Substitutions in a minibinder against a DUF4192 family protein

The binder covers a largely helical surface on a DUF4192 family protein from Actinomycetes. Arginines line one side of this surface, leucines and other nonpolar residues fill the middle, and a loop near the end of the target chain forms another edge. All structures are modeled, and every verdict on binding is a prediction drawn from the modeled interface, not a measurement.

Target sequence: MKPNLERIPGDRDWVAQAILARVPHRVDQGFLDSLDPSDSLALGRYGARLATLALREASIDLLRRSLLATALACCLQPDDERDVMVGLALPWIVAQRLGASSAAVFGTVADGLPDGPIATLMKDFGARKDITLAAFGWELLATTDGPDFRPLL

Starting binder, 67 residues: MSKKEEKKFLKEIKKLLKKLKKSSKKDDDEFVDSYVELKDIIKDNPDSDFAKKVFVVVIIKLYKILQ

The predicted pose of the binder on its target:
Amino acid sequence: MKPNLERIPGDRDWVAQAILARVPHRVDQGFLDSLDPSDSLALGRYGARLATLALREASIDLLRRSLLATALACCLQPDDERDVMVGLALPWIVAQRLGASSAAVFGTVADGLPDGPIATLMKDFGARKDITLAAFGWELLATTDGPDFRPLL
Amino acid sequence: MSKKEEKKFLKEIKKLLKKLKKSSKKDDDEFVDSYVELKDIIKDNPDSDFAKKVFVVVIIKLYKILQ
């Protein structure tokens, strides 16, 4: 079942919906250049909404759309790797919770994007199924000087 | 970052993580709003080694929240 996006509560994401409706099967630089970079916020916000809906509906199709919206947002404003990685983390976590192959889902969407740092990050991030986020997080905290983050955990 | 700025940053992150936990599976609009605000705070501090470490904490907490 394809969800009716007009029925999603709080749906003020019409800009992102309009963009996603006309995304070609293969995104080239011409399509990206046709988009207004200020729409990156709307795309990222809608990507997050689609990720939460994908989890609730147990829908791989919604997960792919979430990742596409997030990836377009990142392509439009790729100025901070951390912002990109935080954006990709949510659909990655949803893929894990749904029992989906994050490598396959991220890879399929990334293959539809122009070659470049966003597509590369998506493939690399999607392939992280062999390392738990907890183990990755503790290893990083153990190797850095700084305040104790355990109260946040 | 100064220690004062780090404490303020952690306080804001903790507040947003509580909002994410509270709104998860209950209020999608609040969840999305809190998530976007979390991303904006991290983006506003792009060169801080401290902010890089907080990113890891954010991923761990999001993983637990969506469980």

The binder has three helices. Helix 2 lies against target Arg45, Arg49, Thr52 and Arg56 and continues toward target Val86. Helix 3 runs from target Phe149 to target Ile93 and Arg97, while helix 1 touches the target's terminal loop. Each step alters the best design so far and is compared with it. Substituted residues always belong to the binder.

Step 1. With Phe31His and Ile60Thr, the binder is predicted to bind much more weakly. In helix 2, His31 still rests on target Thr52, but with a smaller, more polar ring. In helix 3, Thr60 gives up the isoleucine's contact with target Leu153 and hydrogen-bonds to the backbone of target Leu133. Both substitutions reduce nonpolar surface, a plausible cost that cannot be divided between them.

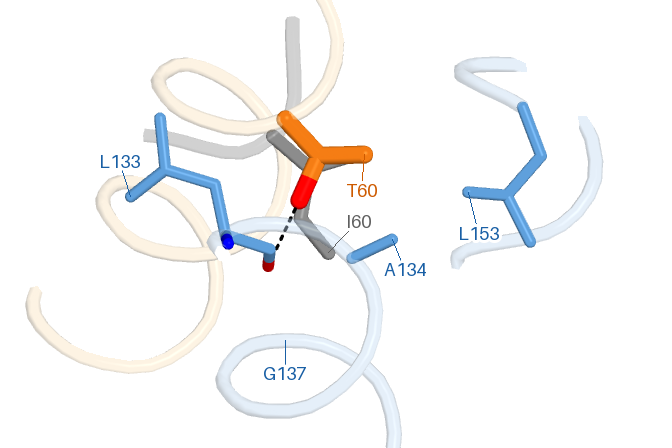
Ile60Thr near target Leu133, Ala134, Gly137 and Leu153, with the old side chain gray, the new one orange and target residues blue. The close-ups each come from a single predicted structure, whose polar contacts are dashed; the text counts only contacts that most of the models share.

Step 2. Phe31Thr together with Phe50Ile comes out far behind in the prediction. Thr31 only grazes target Thr52. Early in helix 3, Phe50 lies against target Pro147 and Phe149, whereas Ile50 keeps only the Phe149 contact. Shorter, branched side chains apparently cover less of the target than the rings do, though either substitution could account for the result.

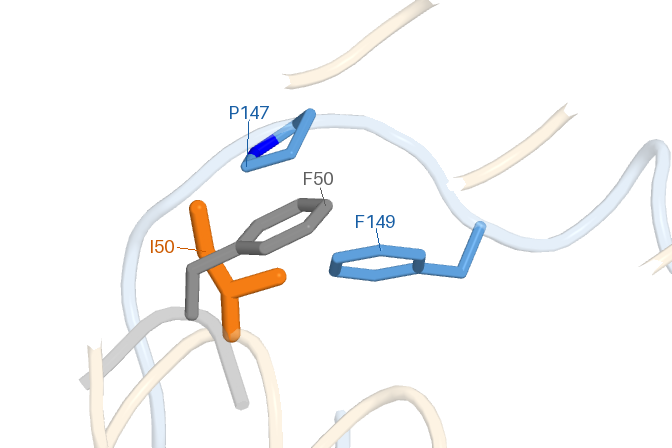
Phe50Ile beside target Pro147 and Phe149.

Step 3. Asp28Ile alone makes predicted binding much weaker. The helix 2 aspartate forms a salt bridge with target Arg56, which an uncharged isoleucine cannot do. The variant has no reliably modeled placement on the target, so its contacts are unknown. The lost charge pair is a likely cause, perhaps because it helps position this end of the helix.

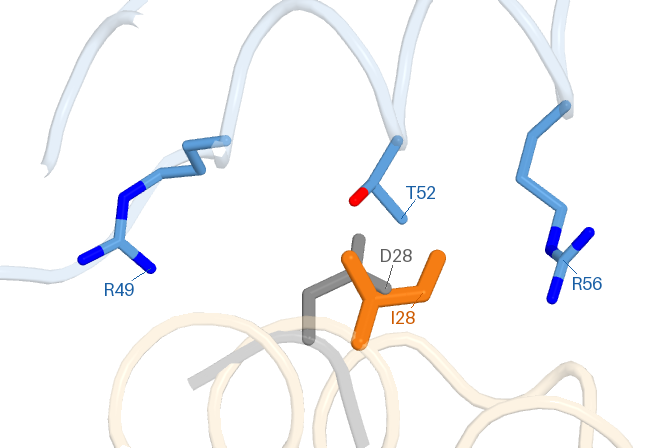
Asp28Ile with target Arg49, Thr52 and Arg56.

Step 4. Leu66Ala and Gln67Glu, at the binder's tail, put the variant far behind in the prediction. Leu66 spans target Leu55 and Ile93. The small alanine keeps Ile93 and gains a backbone hydrogen bond to target Arg97, but no longer reaches Leu55. Glu67 hardly meets Arg97, against which the glutamine rested, so its negative charge yields no salt bridge. Looser packing of the tail may explain the loss.

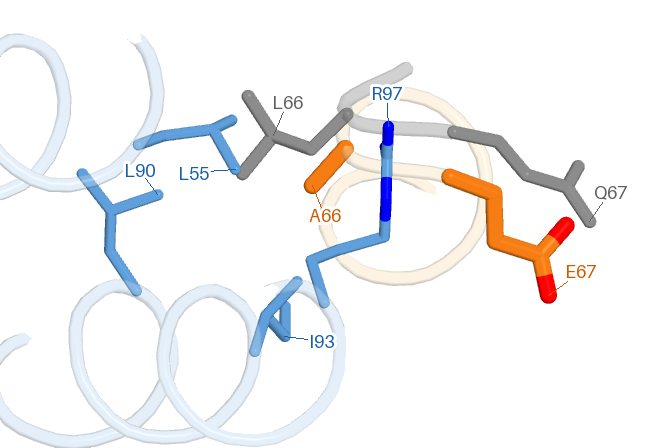
Leu66Ala and Gln67Glu near target Leu55, Leu90, Ile93 and Arg97.

Step 5. Combining Asp28Gly with Leu66Pro gives much weaker predicted binding. Gly28 loses the salt bridge to target Arg56 and merely brushes target Arg49. Pro66 makes no lasting contact, leaving the nonpolar patch of target Leu55 and Ile93 without its leucine partner. The result agrees with steps 3 and 4 but isolates neither position, and the starting design remains the best so far.

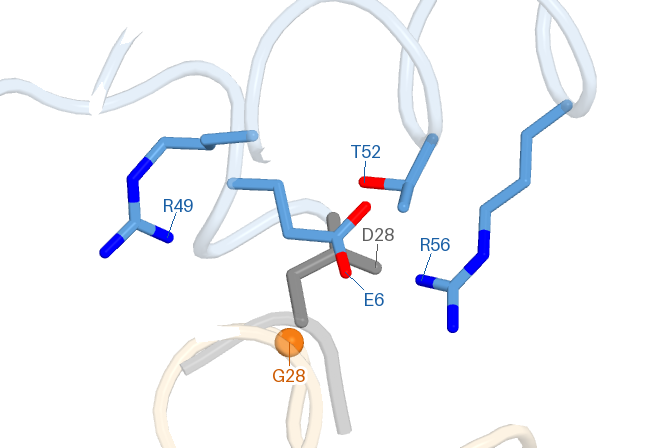
Asp28Gly with target Glu6, Arg49, Thr52 and Arg56.

Step 6. The Tyr35Phe variant is predicted to bind more tightly. In the middle of helix 2, the tyrosine lies on target Ala48 and Leu90 and hydrogen-bonds to the backbone of target Val86. Phenylalanine gives up that bond but packs against all of these residues, and binder Lys39 and Lys53 gain contacts with target Asp83 and Leu141, respectively. A plain ring may settle more easily into these nonpolar surroundings. Phe35 is carried forward.

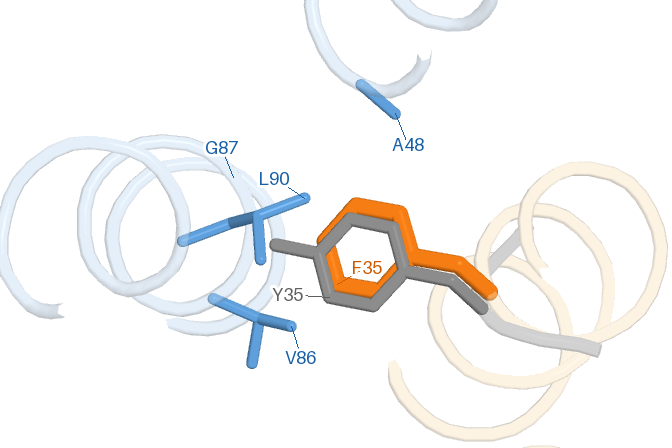
Tyr35Phe among target Ala48, Val86, Gly87 and Leu90.

Step 7. Val36Met with Ala51Ile comes out ahead in the prediction. In helix 2, the longer methionine keeps the valine's contact with target Arg45 and extends to target Gly44. In helix 3, isoleucine packs against target Arg82, which alanine scarcely reaches. Binder Lys43 also moves from target Asp83 to a salt bridge with target Asp80. Arginine's hydrocarbon stem can support nonpolar side chains, which may explain the gain, but the individual contributions are unresolved. Both substitutions join Phe35 in the best design so far.

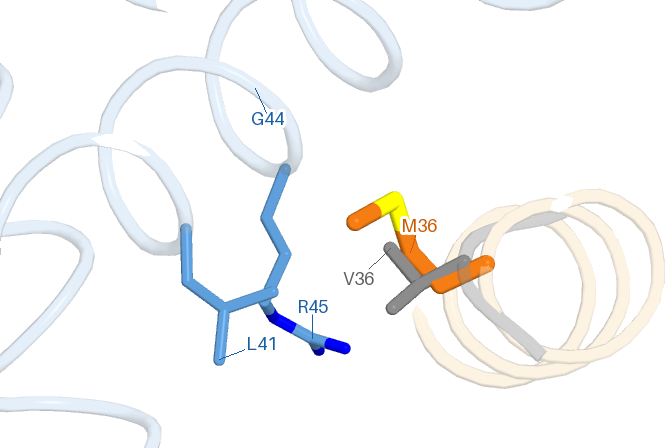
Val36Met beside target Leu41, Gly44 and Arg45.

Step 8. Lys53Leu and Leu62Ile, both in helix 3, make predicted binding weaker. Lys53 hydrogen-bonds to target Thr143 and the backbone of target Asp145. Leucine packs against target Leu140, Thr144 and Phe149 but has no side-chain donor for this polar loop. Ile62 keeps the leucine's contact with target Ile93, while the salt bridge from binder Lys43 to target Asp80 disappears. The missing polar interactions are a plausible cause, although Ile62 may contribute.

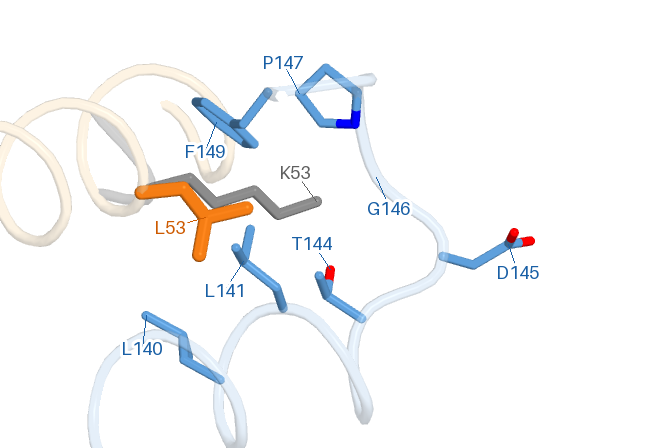
Lys53Leu with target Leu140, Leu141, the stretch from Thr144 to Pro147, and Phe149.

Step 9. Lys52Arg leaves predicted binding about the same. Either side chain at this helix 3 position makes only glancing contact with target Leu140. The exchange preserves the positive charge and adds no interaction, and it is not retained.

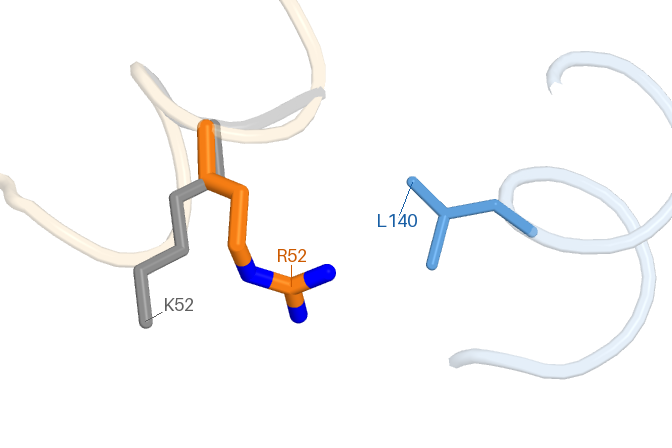
Lys52Arg near target Leu140.

Step 10. Asp47Ser paired with Lys52Arg comes out behind in the prediction. Arg52 again just skims target Leu140, and its neutral result in step 9 points to Ser47 as the likelier cause. Asp47, in the loop before helix 3, has only slight contact with target Arg82, and serine has none that persists. Binder Ile42 also stops packing on that arginine. The aspartate may supply longer-range attraction or shape the loop, but the contacts do not settle this.

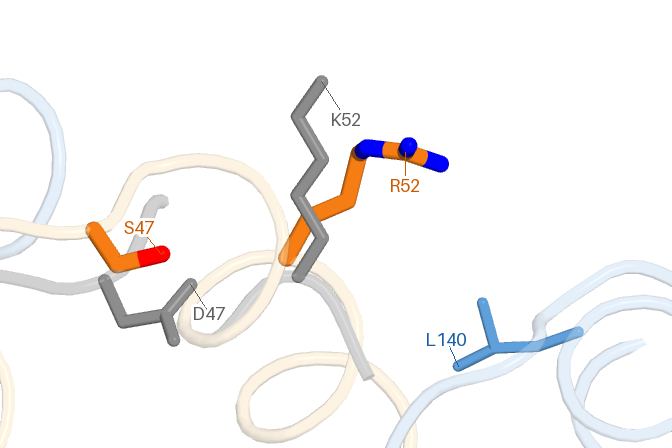
Asp47Ser and Lys52Arg, with target Leu140.

Step 11. With Asp28Lys and Leu66Met, the binder is predicted to bind much more weakly. No dependable arrangement of the complex emerges, so new contacts cannot be described. Lysine would put a positive charge where aspartate pairs with target Arg56. Step 3 suggests that losing the aspartate could suffice, leaving it unclear whether methionine can replace leucine against target Leu55 and Ile93.

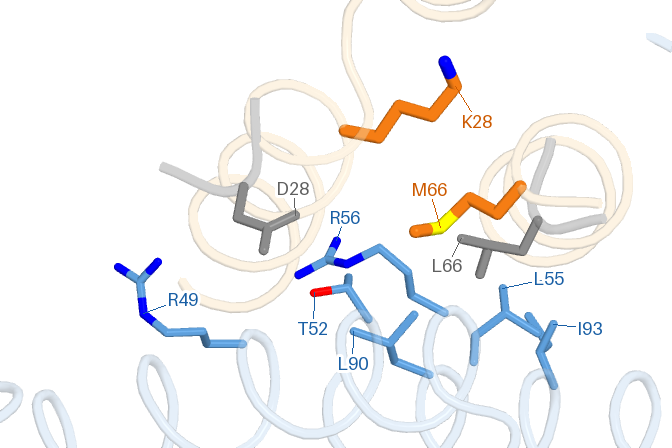
Leu66Met and Asp28Lys, laid onto the earlier design's pose, with target Arg49, Thr52, Leu55, Arg56, Leu90 and Ile93.

Step 12. Lys39Asn and Lys43Tyr, late in helix 2, leave the variant far behind in the prediction. The lysines form salt bridges with target Asp83 and Asp80, respectively, and neither replacement is charged. Asn39 instead touches target Ala48, while Tyr43 lies against target Leu41, Gly44 and Arg45 and hydrogen-bonds to the Gly44 backbone. These different partners suggest that the binder shifts, and that the new contacts do not make up for the lost charge pairing.

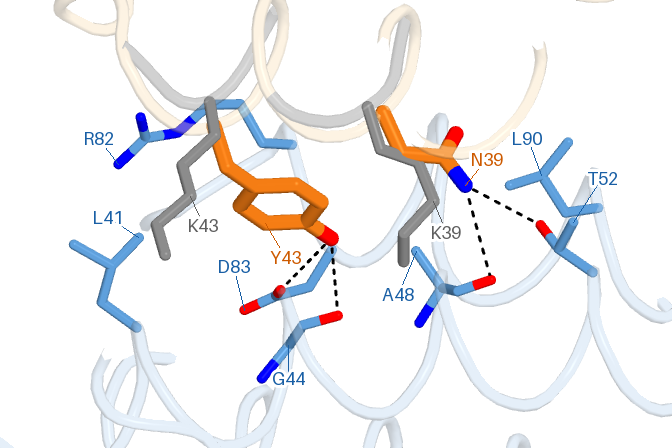
Lys43Tyr and Lys39Asn, with the old binder laid onto the new pose, near target Leu41, Gly44, Ala48, Thr52, Arg82, Asp83 and Leu90.

Step 13. Phe35Tyr combined with Asn45Phe comes out about level in the prediction. Tyr35 regains its hydrogen bond to the backbone of target Val86 and keeps the ring's packing. In the loop after helix 2, residue 45 bonds to target Arg82 through its backbone, which phenylalanine does as well as asparagine. Binder Asp47 gains a salt bridge with Arg82. This might offset the reversal of step 6, or the advantage of Phe35 may depend on context. Neither substitution is kept.

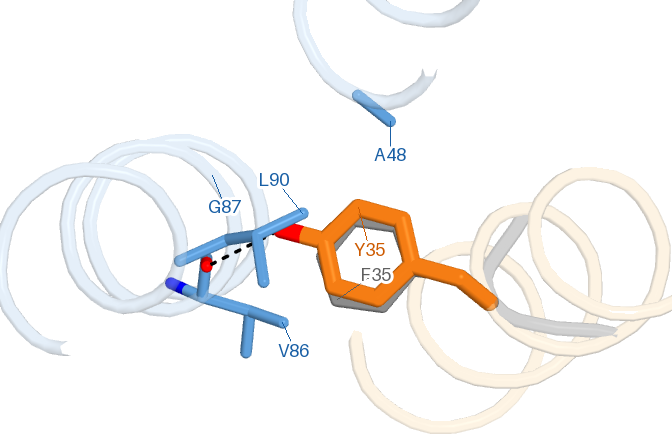
Phe35Tyr among target Ala48, Val86, Gly87 and Leu90.

Step 14. Val57His produces no clear change in predicted binding. In helix 3, valine touches target Phe149 and Leu152, whereas histidine keeps Phe149 and trades Leu152 for target Arg150 and Leu153. The target's terminal loop seems able to accommodate a larger, more polar group, with gains and losses roughly balancing. Val57 stays.

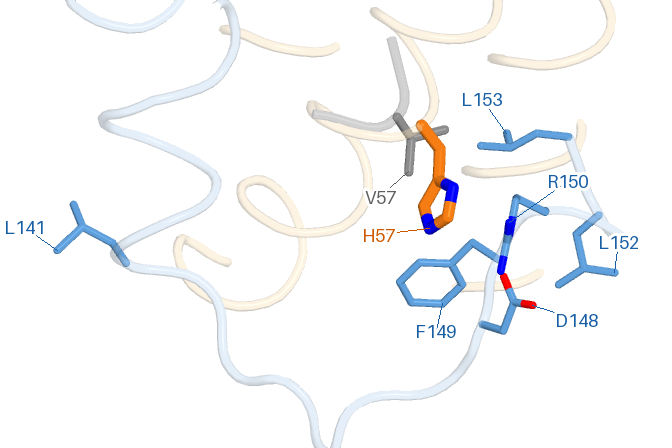
Val57His with target Leu141, Asp148, Phe149, Arg150, Leu152 and Leu153.

Step 15. Phe31Val on its own is predicted to bind much more weakly. Valine hardly reaches target Thr52, on which the ring rests. Farther along helix 2, binder Ile42 loses its contacts with target Arg82, and binder Lys43 its salt bridge with target Asp80. Phe31 may therefore help seat the whole helix. Together with the histidine and threonine variants, this suggests that the position needs both bulk and nonpolar character.

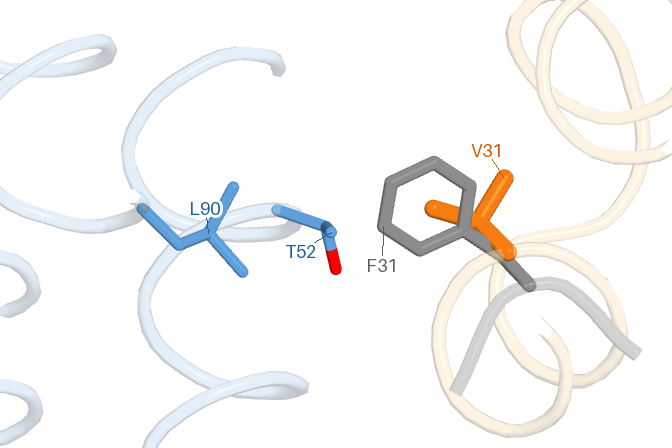
Phe31Val near target Thr52 and Leu90.

Step 16. For Phe50Met with Leu66Phe, predicted binding is weaker. Met50 preserves the contacts with target Pro147 and Phe149, though without a flat ring. Phe66 keeps target Leu55 but trades target Ile93 for packing on target Leu90 and Arg97. Binder Ile42 again loses its contacts with target Arg82. Both replacements are nonpolar, so a poorer fit of shapes is plausible, but neither can be singled out.

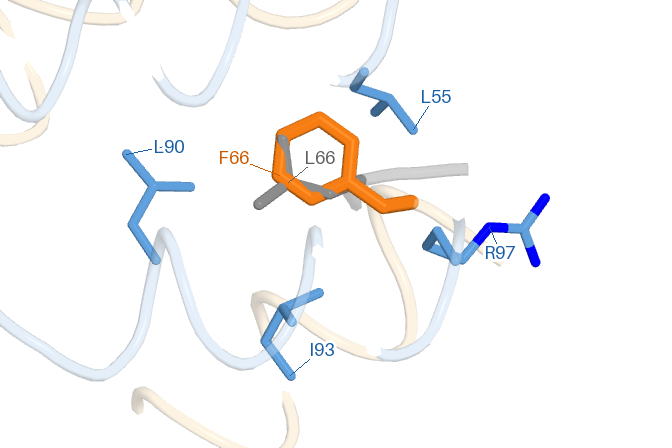
Leu66Phe among target Leu55, Leu90, Ile93 and Arg97.

The best design overall is the one from step 7, carrying Tyr35Phe, Val36Met and Ala51Ile. It is predicted to bind much more tightly than the starting design, and its interface is modeled with confidence.

Final binder: MSKKEEKKFLKEIKKLLKKLKKSSKKDDDEFVDSFMELKDIIKDNPDSDFIKKVFVVVIIKLYKILQ

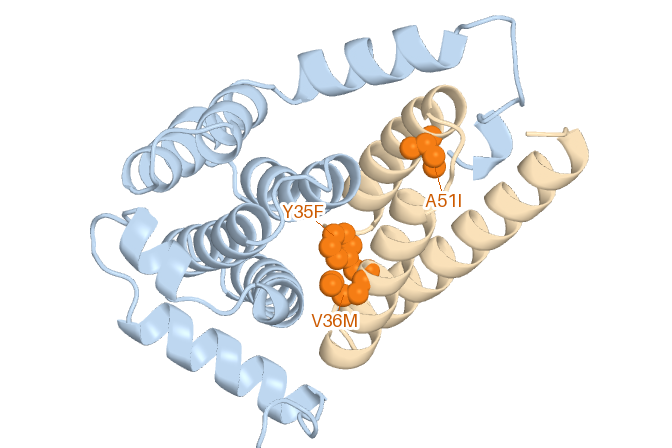
The whole final complex, with the target pale blue, the binder pale orange and the side chains that differ from the start as orange spheres.

Against this target, the predictions favor a nonpolar center bordered by matched charges. Single substitutions give the clearest evidence: binder position 28 needs an acidic side chain facing target Arg56, and position 31 a large nonpolar ring over target Thr52. Position 35 suits an aromatic ring against target Ala48, Val86 and Leu90, with phenylalanine preferred when compared directly with tyrosine.

Paired substitutions give less specific support for Met36 and Ile51 against target Arg45 and Arg82, Lys39 and Lys43 opposite target Asp83 and Asp80, and Lys53 as a hydrogen-bond donor to the loop around target Thr143. They also favor keeping Asp47 near target Arg82, Phe50 on target Pro147 and Phe149, Ile60 on target Leu153, and Leu66 across target Leu55 and Ile93. Binder positions 52 and 57 tolerate the alternatives tried. The predictions argue against removing or reversing the paired charges, shrinking the nonpolar anchors, and exchanging polar interactions for extra packing alone.